Client: I have a nanobody against a DUF938 domain-containing protein from a Gammaproteobacteria bacterium, possibly one domain of it. Residues are numbered straight along each chain, not by an antibody scheme.
Target: MIDLLGNNEDLSRVDAIVCINVAHIVAWTGVERLFSIAANILESRGVLYFYGPYRYPDRTLEPSNVAFDRWLKEHNPVSGIRDYAAVESLAESSGFTLGGDRSMPSNNRSIWWVRETPAQQNDR
Starting nanobody: QVQLQESGGGLVQAGGSLRLSCAASGTTFSEFITGWYRQAPGKEREFVATIDSLGITNYADSVKGRFTISRDNAKNTVYLQMNSLKPEDTAVYYCAVLLLGPFDPSNFKSYWGQGTQVTVSS

Computed backbone of the complex, before any changes:
């Protein structure tokens, strides 16, 4: 357990973070915070795993995901199915490289991001 | 069998404060979106405030700066602190929780409390 108030005497980094149905539920600022937290606590080459639906520019969002996106926004206006391209851009600027993106049942995706070591990433 | 129970409504003068509570059984608030919504007579239900699984809050523009949503995970309870109340805040206030199936995200539901009346007099 990590105490964000600074009471972590034996804090260790982790190898993986698994987020199931998080990126479309939280506000975009929450997605940004997830990548920031992941960059801080993942080991070098650690994995940030996302499971859920995404919007891609080269295809039409499936009818089930259109309905789901509407339902999300009716309950929380800042939630919603994310554009894959926006998440990819955020991941790269946060020091992550795409590890994979796989089709899953019910029009969902498994997408995982690999944390780069600081010595392997050029300062920009 | 998810059950939500609101409390803390009542009659208050403009400029006053109220604190609403929503206690849950059969689910855990910390893993899902929980929020407050309101419905005034003759109007559609509208979003007031939400708190997501990461603890990030969002507010309707009409209440921003006056209302604060919070969550006590140990008590499985979500709160709405309402300050500087106005007559236009008069409504039945509902809490709701959004639930998703972890391995079948197309299986989504919302659960709603019975509502608590807030009346703000001039």
């Amino acid at each position: 357990m990590i105490d964000l108030l600074g009471n972590n005497e034996d804090l260790s980094r982790v190898d993986a973070i698994v987020c199931i149905n998080v990126a479309h539920i939280v506000a975009w600022t929450g997605v940004e915070r997830l990548f920031s937290i992941a960059a801080n606590i993942l080991e070098s080459r650690g994995v940030l795993y996302f499971y859920g639906p995404y919007r891609y520019p080269d295809r039409t969002l499936e009818p089930s995901n259109v309905a789901f996106d509407r339902w999300l926004k009716e309950h929380n206006p800042v939630s919603g199915i994310r554009d894959y391209a926006a998440v990819e851009s955020l991941a790269e600027s946060s020091g992550f490289t795409l590890g994979g993106d796989r089709s899953m049942p019910s029009n969902n995706r498994s997408i995982w991001w690999v944390r780069e070591t600081p010595a392997q990433q050029n300062d920009r | 069998q998810v059950q939500l129970q609101e409390s803390g409504g009542g009659l208050v003068q403009a400029g006053g404060s109220l604190r609403l509570s929503c206690a849950a059984s059969g689910t855990t608030f910390s893993e899902f979106i929980t929020g407050w919504y309101r419905q005034a007579p003759g109007k559609e239900r509208e979003f007031v405030a939400t708190i997501d699984s990461l603890g990030i809050t969002n507010y309707a523009d009409s209440v921003k700066g006056r209302f604060t949503i919070s969550r006590d995970n140990a008590k499985n309870t979500v709160y709405l602190q309402m300050n500087s109340l106005k007559p236009e805040d008069t409504a039945v206030y509902y809490c709701a929780v959004l639930l998703l199936g972890p391995f079948d995200p197309s299986n989504f539901k919302s659960y709603w409390g019975q509502g608590t009346q807030v009346t703000v007099s001039s």
How does it sit?

Consultant: All three CDR loops and part of the framework meet the target. Ile33 in CDR1 rests on the target's Ile25 and Asn76. In CDR2, Thr50 hydrogen-bonds to Asn76, the Asp52 side chain hydrogen-bonds to the backbone of Ala27, and Leu54 lies against Val26, Gly30 and Leu34. In CDR3, Leu98, Leu100 and Phe108 cover an oily, aromatic area around Phe68 and Trp71. Framework Tyr37 and Phe47 reach His75 and Pro77. The structures and the verdicts I give are all computed: a prediction model's view of the interface decides them, not a laboratory assay.

Client: Take Leu54Asp with Phe108Leu. Leu54 touches the target's Val26, Gly30 and Leu34; Phe108 touches Phe68 and Trp71. Is this pair likely to strengthen binding?

Consultant: No, probably neutral. But the nanobody is modelled in a different pose: Asp54 has no steady contact, and Leu108 now meets the target's Tyr49, Arg102 and Trp112. The result therefore says little about either position in the original pose. The starting design stays the best design so far.

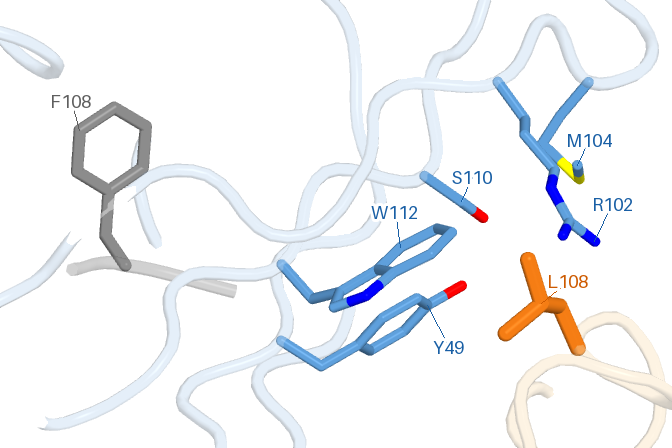
Phe108Leu, with the old side chain in gray, the new one in orange and target residues including Tyr49, Arg102 and Trp112 in blue. Each close-up shows one of several predicted models, with close polar atoms joined by dashes; the description keeps to bonds found in a majority of the models.

Client: Next, Leu54Ser with Leu98Tyr. Leu54 has the contacts just described, and Leu98 lies on the target's Trp71 and His75. If both went into the binder, would the complex be more or less stable?

Consultant: Much less stable, by prediction. The model finds no dependable placement, so new contacts can't be read. Small, polar serine may be a poor substitute for oily Leu54, though the pair doesn't separate the two effects. The best design so far is unchanged.

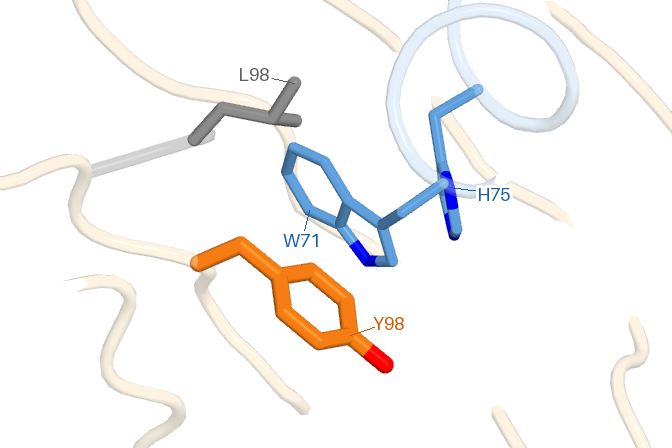
Leu98Tyr, with the target's Trp71 and His75.

Client: I hope you don't mind my asking, but does combining Ile33Asp, Asp104Gln and Phe108Leu reduce how well the binder holds on? Ile33 packs against the target's Ile25 and Asn76, Asp104 hydrogen-bonds to Ser106, and Phe108 covers Phe68 and Trp71.

Consultant: Yes, the predicted hold is greatly reduced. Again the binding position is too uncertain to describe contacts. One plausible cause is the charge that Ile33Asp places beside oily Ile25, but three mutations came together. This variant is set aside.

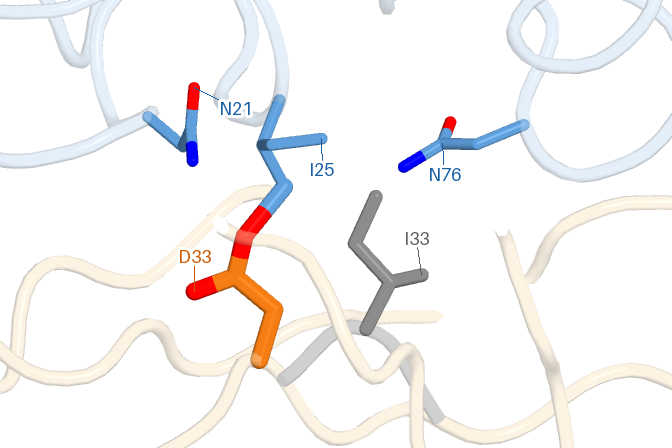
Ile33Asp, with the target's Asn21, Ile25 and Asn76.

Client: What about Leu98Pro, Pro105Thr and Phe108Pro? Leu98 touches the target's Trp71 and His75, Pro105 touches Asn108, and Phe108 touches Phe68 and Trp71. Is the trio likely to strengthen binding?

Consultant: No, it probably weakens it. Pro98 keeps His75 but loses Trp71. Thr105 gains Phe68 and a hydrogen bond to Asn108, and Pro108 keeps both its partners. Elsewhere, Leu100 lets go of Ile25 and Trp71, and Asp104 loses its bond to Ser106. Proline restricts the backbone, so the two new ones may be reshaping the loop. The starting design remains in front.

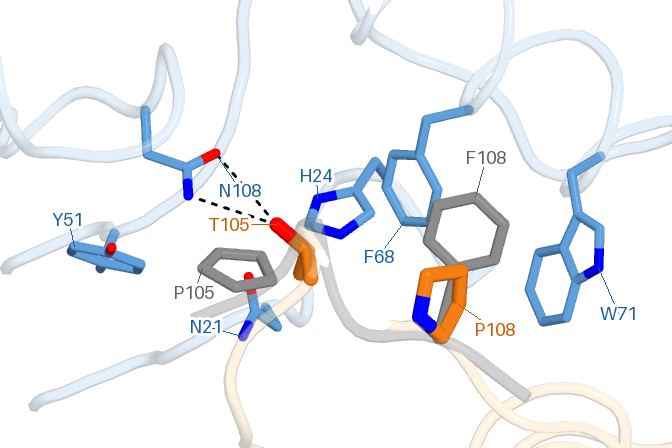
Pro105Thr and Phe108Pro, with target residues including Phe68, Trp71 and Asn108.

Client: Now Asp52Met with Lys109Thr. Asp52 packs on the target's Val26 and hydrogen-bonds to the backbone of Ala27; Lys109 only grazes Trp71. Would the complex be more or less stable?

Consultant: Far less stable, the model expects, with no reliable pose to inspect. Methionine's side chain can't replace aspartate's hydrogen bond, which may matter here, though Lys109Thr isn't ruled out as a contributor. Neither mutation is kept.

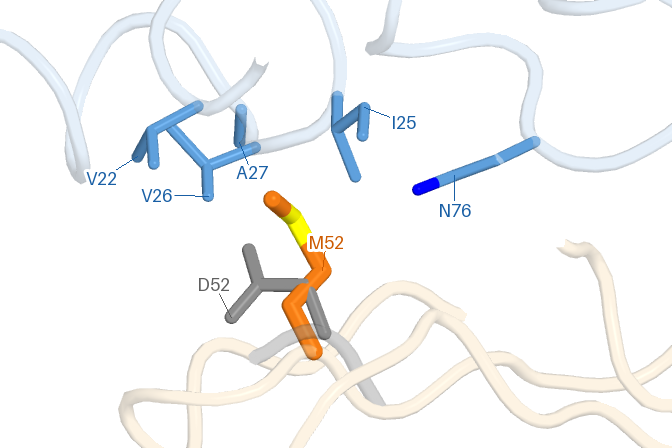
Asp52Met, laid onto the earlier design's pose, with target residues including Val26 and Ala27.

Client: Does Asp52Trp with Ser53Lys reduce how well the binder holds on? Asp52 has the same two partners, and Ser53 merely brushes the target's Val26.

Consultant: Yes, the hold is predicted to be reduced. Trp52 spreads over Val22, Ile25 and Val26, while Lys53 finds no steady partner. The binder's Trp112 gains His75, but Ile33 and Thr50 lose packing on Asn76, and Leu54 loses Val26. The bulky tryptophan may be crowding its neighbours. The best design so far still stands.

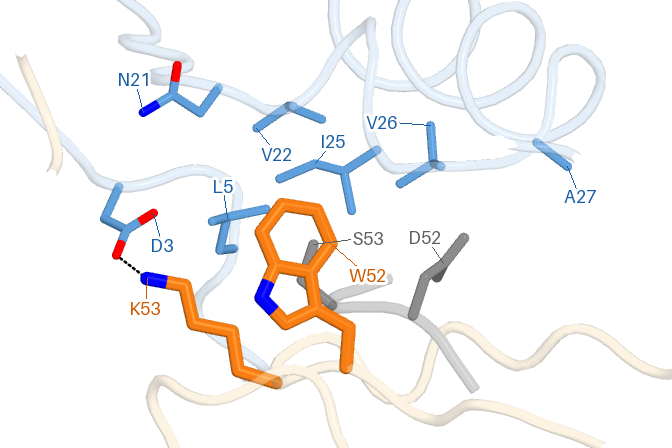
Asp52Trp and Ser53Lys, with target residues including Val22, Ile25, Val26 and Ala27.

Client: Consider Leu99Arg, Leu100Val and Lys109Arg. Leu99 and Lys109 graze the target's Trp71; Leu100 packs on Ile25, Phe68 and Trp71. Is this likely to strengthen binding?

Consultant: No, probably neutral. Val100 keeps all three partners, both arginines still only graze Trp71, and the binder's Trp112 picks up His75. Valine is smaller than leucine but still oily, which may be why little changes. The starting design is retained.

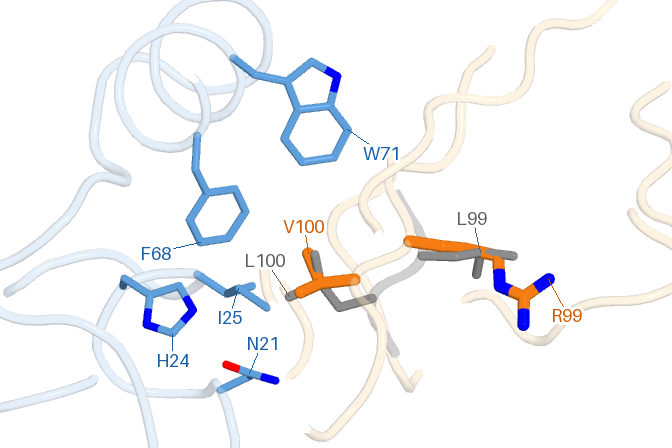
Leu99Arg and Leu100Val, with target residues including Ile25, Phe68 and Trp71.

Client: And Ser53Met, Asn58Gln and Leu100Phe? Ser53 brushes the target's Val26, Asn58 packs on Val78, and Leu100 packs on Ile25, Phe68 and Trp71. More stable or less?

Consultant: About equally stable, by prediction. Met53 packs on Ile25 and Val26, and Gln58 keeps Val78. Phe100 gains Asn21 but gives up Trp71. The binder's Trp112 gains His75, while Asp52 loses its hydrogen bond to Ala27 and Ser110 loses His75. Gains and losses may simply offset. Nothing is carried forward.

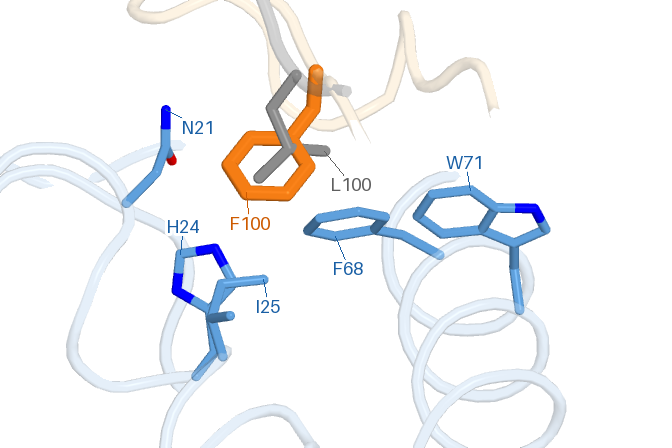
Leu100Phe, with target residues including Asn21, Ile25, Phe68 and Trp71.

Client: Does Leu100Val with Phe108Tyr reduce the hold? Leu100 has the partners just listed, and Phe108 packs on the target's Phe68 and Trp71.

Consultant: No, the hold is predicted to become firmer. Val100 keeps its partners and adds Asn21. Tyr108 keeps Phe68 and Trp71, although Ser110 loses its hydrogen bond to His75. Tyrosine keeps the aromatic ring and adds a polar group, which may suit this edge, but the contacts don't show which mutation helps. Both are carried forward in the new best design so far.

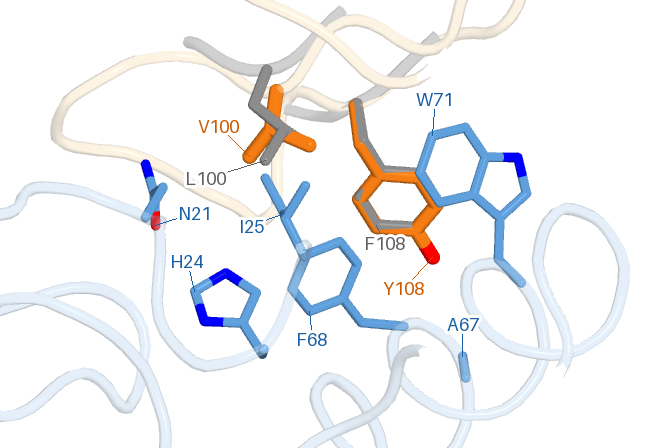
Leu100Val and Phe108Tyr, with target residues including Asn21, Ile25, Phe68 and Trp71.

Client: On that design, try Asp52Glu, Asn58Phe and Leu98Val. Asp52 holds the target's Val26 and the Ala27 backbone, Asn58 packs on Val78, and Leu98 packs on Trp71 and His75. Likely to strengthen binding?

Consultant: No, it probably weakens it. Glu52 still packs on Val26 but loses the hydrogen bond to Ala27. Phe58 adds Pro77 to Val78, Val98 keeps both partners, and Ser110 regains its bond to His75. Glutamate keeps the charge but is longer, so the lost bond is a plausible cause, not a proven one. The trio is dropped.

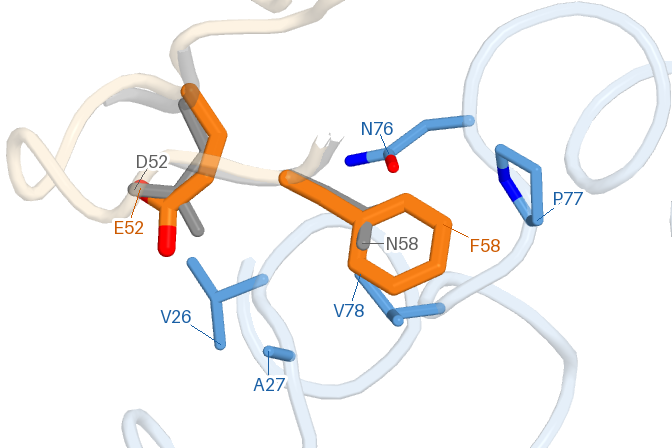
Asn58Phe and Asp52Glu, with target residues including Val26, Ala27, Pro77 and Val78.

Client: If Thr50Asp, Pro102Thr and Phe103Ile went in, would the complex be more or less stable? Thr50 packs on and hydrogen-bonds to the target's Asn76, Pro102 skims Ile20 and Asn21, and Phe103 has no steady contact.

Consultant: Much less stable, according to the model, which can't place this variant with confidence. A negative charge replacing neutral Thr50 may be unwelcome, but the other two changes can't be excluded. The best design so far is untouched.

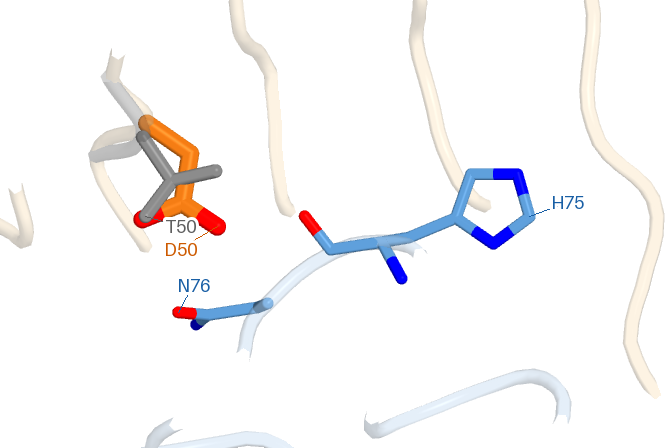
Thr50Asp, laid onto the earlier design's pose, with the target's His75 and Asn76.

Client: Does Phe103Trp with Tyr108Ile reduce the hold? Phe103 starts without a steady partner; Tyr108 packs on the target's Phe68 and Trp71.

Consultant: Yes, the hold is predicted to be reduced. Trp103 actually gains packing on Tyr51 and a backbone hydrogen bond to Asn108. Ile108 still touches Phe68 and Trp71, but Val100 loses Asn21. Isoleucine has no aromatic ring to set against those two aromatic residues, which may outweigh the gains. Both mutations are left out.

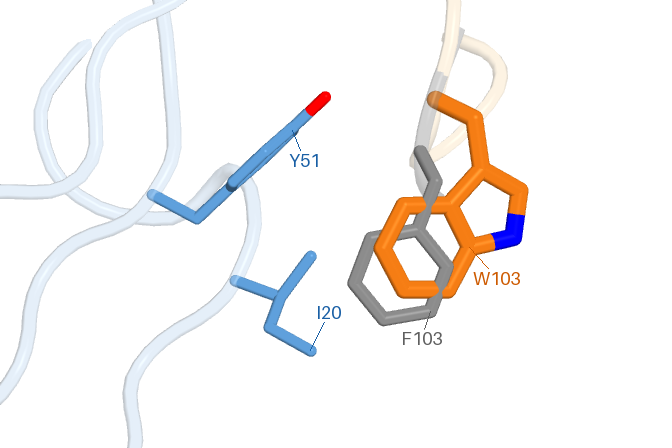
Phe103Trp, with the target's Ile20 and Tyr51.

Client: Is Gly55Ala with Asn58Thr likely to strengthen binding? Gly55 has no steady contact, and Asn58 packs on the target's Val78.

Consultant: Yes, likely. Ala55 just brushes Leu5, and Thr58 stays on Val78. So small a change in contacts doesn't really explain the gain; threonine's methyl group may suit oily Val78 better than asparagine's amide. Both mutations join the best design so far.

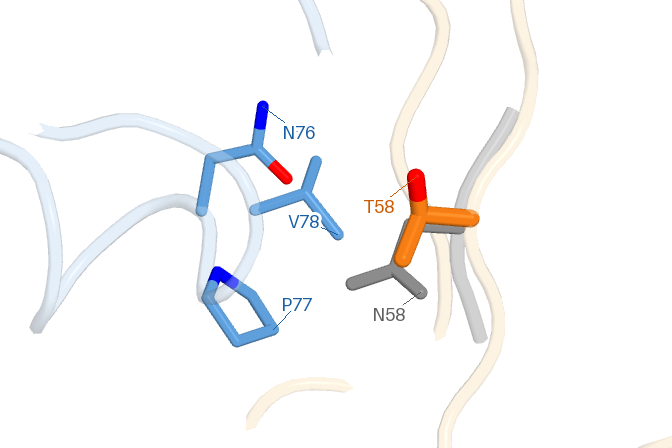
Asn58Thr, with the target's Asn76, Pro77 and Val78.

Client: Next come Phe32His, Ser53Ile and Lys109Arg. Phe32 has no steady contact, Ser53 brushes the target's Val26, and Lys109 grazes Trp71. More stable or less?

Consultant: More stable, by prediction. Ile53 now packs on Val22, Ile25 and Val26. His32 remains without a partner and Arg109 still grazes Trp71. The backbone of Phe103 gains a hydrogen bond to Tyr51, while Val100 loses Ile25. Oily isoleucine suits that oily patch, a likely but unisolated source of the gain. All three are carried forward.

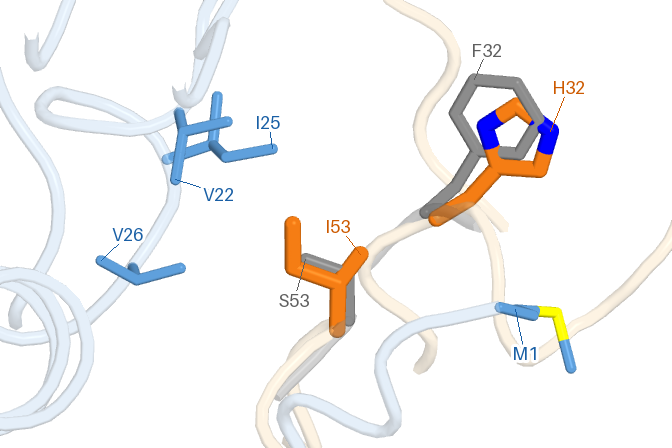
Ser53Ile and Phe32His, with target residues including Val22, Ile25 and Val26.

Client: Does adding Asp52Ala, Leu54Arg and Pro102Glu reduce the hold? Asp52 keeps the target's Val26 and Ala27, Leu54 now packs on Leu4, Val26 and Gly30, and Pro102's backbone hydrogen-bonds to Asn21.

Consultant: Yes, the predicted hold drops sharply, and the pose becomes too doubtful to read. Leu54Arg would put a charge among oily neighbours, one possible reason among three simultaneous changes. The best design so far holds its place.

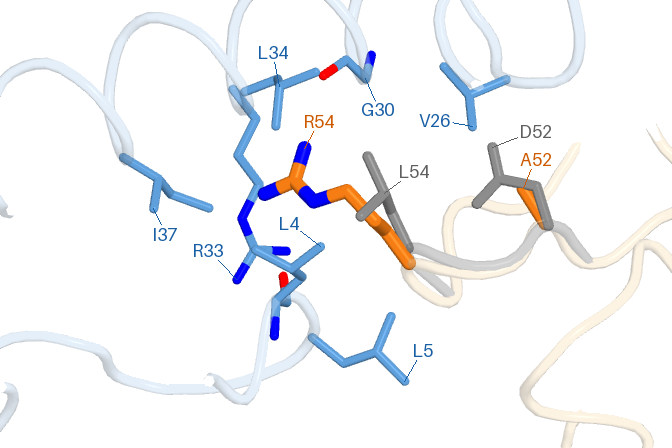
Leu54Arg and Asp52Ala, laid onto the earlier design's pose, with target residues including Leu4, Val26 and Gly30.

Client: Are Ala55Leu, Pro105Val and Tyr108Phe likely to strengthen binding? Ala55 brushes the target's Leu5, Pro105 packs on Phe68 and Asn108, and Tyr108 on Phe68 and Trp71.

Consultant: No, together they probably weaken it. Leu55 has no steady contact, Val105 adds Pro53, and Phe108 keeps both partners. Val100 regains Trp71 and Ser110 its bond to His75, while Leu54 loses Leu4. The contacts don't account for the decline. These mutations are not adopted.

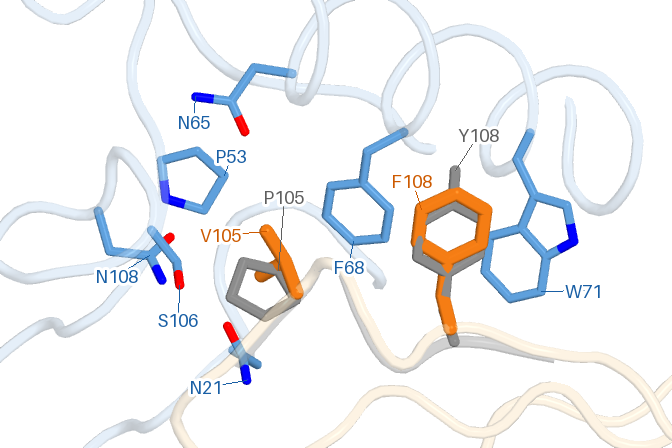
Pro105Val and Tyr108Phe, with target residues including Pro53, Phe68, Trp71 and Asn108.

Client: What of Ile33Phe with Leu54Trp? Ile33 packs on the target's Ile25 and Asn76, and Leu54 on Leu4, Val26 and Gly30. More stable or less?

Consultant: Far less stable, the prediction says. Phe33 keeps its partners and adds His75, but Trp54 touches only Leu34. Val100 regains Ile25, yet Thr50 loses its hydrogen bond to Asn76. Tryptophan may simply be too large for leucine's place. The pair is rejected.

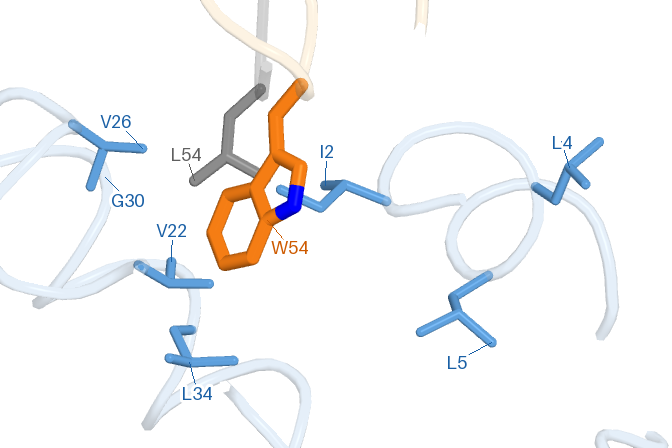
Leu54Trp, with target residues including Leu4, Val26, Gly30 and Leu34.

Client: Does the set Leu98Phe, Val100Ser and Tyr108Phe reduce the hold? Leu98 packs on the target's Trp71 and His75, Val100 on Asn21 and Phe68, and Tyr108 on Phe68 and Trp71.

Consultant: Yes, the hold is predicted to be greatly reduced. Phe98 and Phe108 keep their partners, but Ser100 has no steady contact. Tyr37 loses packing on His75, Leu54 loses Leu4, and Pro102 loses its backbone bond to Asn21. Small, polar serine probably fills this oily spot poorly. The set is not kept.

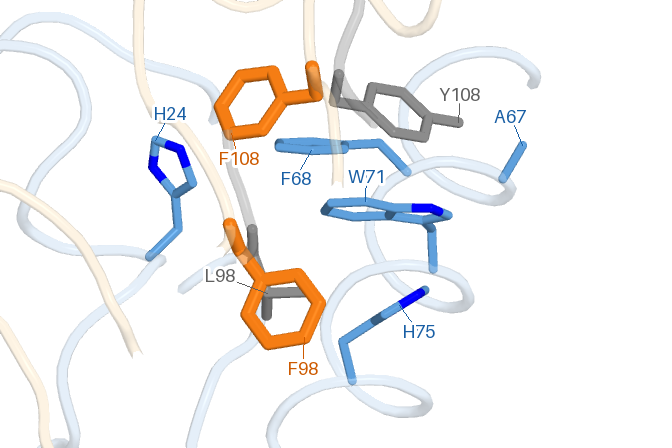
Tyr108Phe and Leu98Phe, with target residues including Phe68, Trp71 and His75.

Client: Which design leads at the end?

Consultant: The one carrying Phe32His, Ser53Ile, Gly55Ala, Asn58Thr, Leu100Val, Phe108Tyr and Lys109Arg. It is predicted to bind far better than the starting design.
Final nanobody: QVQLQESGGGLVQAGGSLRLSCAASGTTFSEHITGWYRQAPGKEREFVATIDILAITTYADSVKGRFTISRDNAKNTVYLQMNSLKPEDTAVYYCAVLLVGPFDPSNYRSYWGQGTQVTVSS

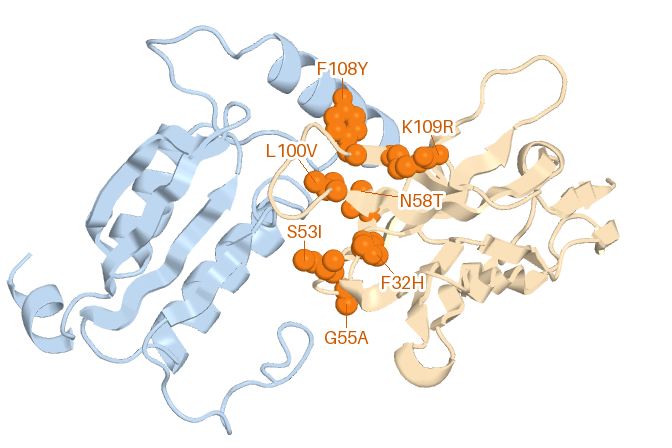
The whole final complex, with the target in pale blue, the binder in pale orange and the side chains that differ from the start as orange spheres.

Client: So what does this target want from a binder?

Consultant: The predictions favor oily side chains of the right size, with a few well-placed polar ones. Most mutations came in groups, so treat these as leanings.

In CDR2, keep Asp52: every replacement tried, even glutamate, sits in a weakened variant. An oily residue at 53 suits Val22, Ile25 and Val26; isoleucine is in the best design, methionine came out neutral in its group, and lysine found no partner. Keep leucine at 54, since serine, arginine and tryptophan all appear in sharply weakened variants, and aspartate was neutral only in a different pose. Threonine looks good at 50, for Asn76, and at 58, against Val78.

In CDR1, Ile33 is best left alone; aspartate and phenylalanine both coincide with large losses. In CDR3, keep Leu98 against Trp71 and His75, and a modest oily residue, ideally valine, at 100. Position 108 favors tyrosine beside Phe68 and Trp71, though why it should beat phenylalanine is not clear from the contacts.

Above all, avoid charge or small polar groups in the oily spots, and avoid assuming that more contact means better binding: several variants gained contacts and were still predicted to be weaker.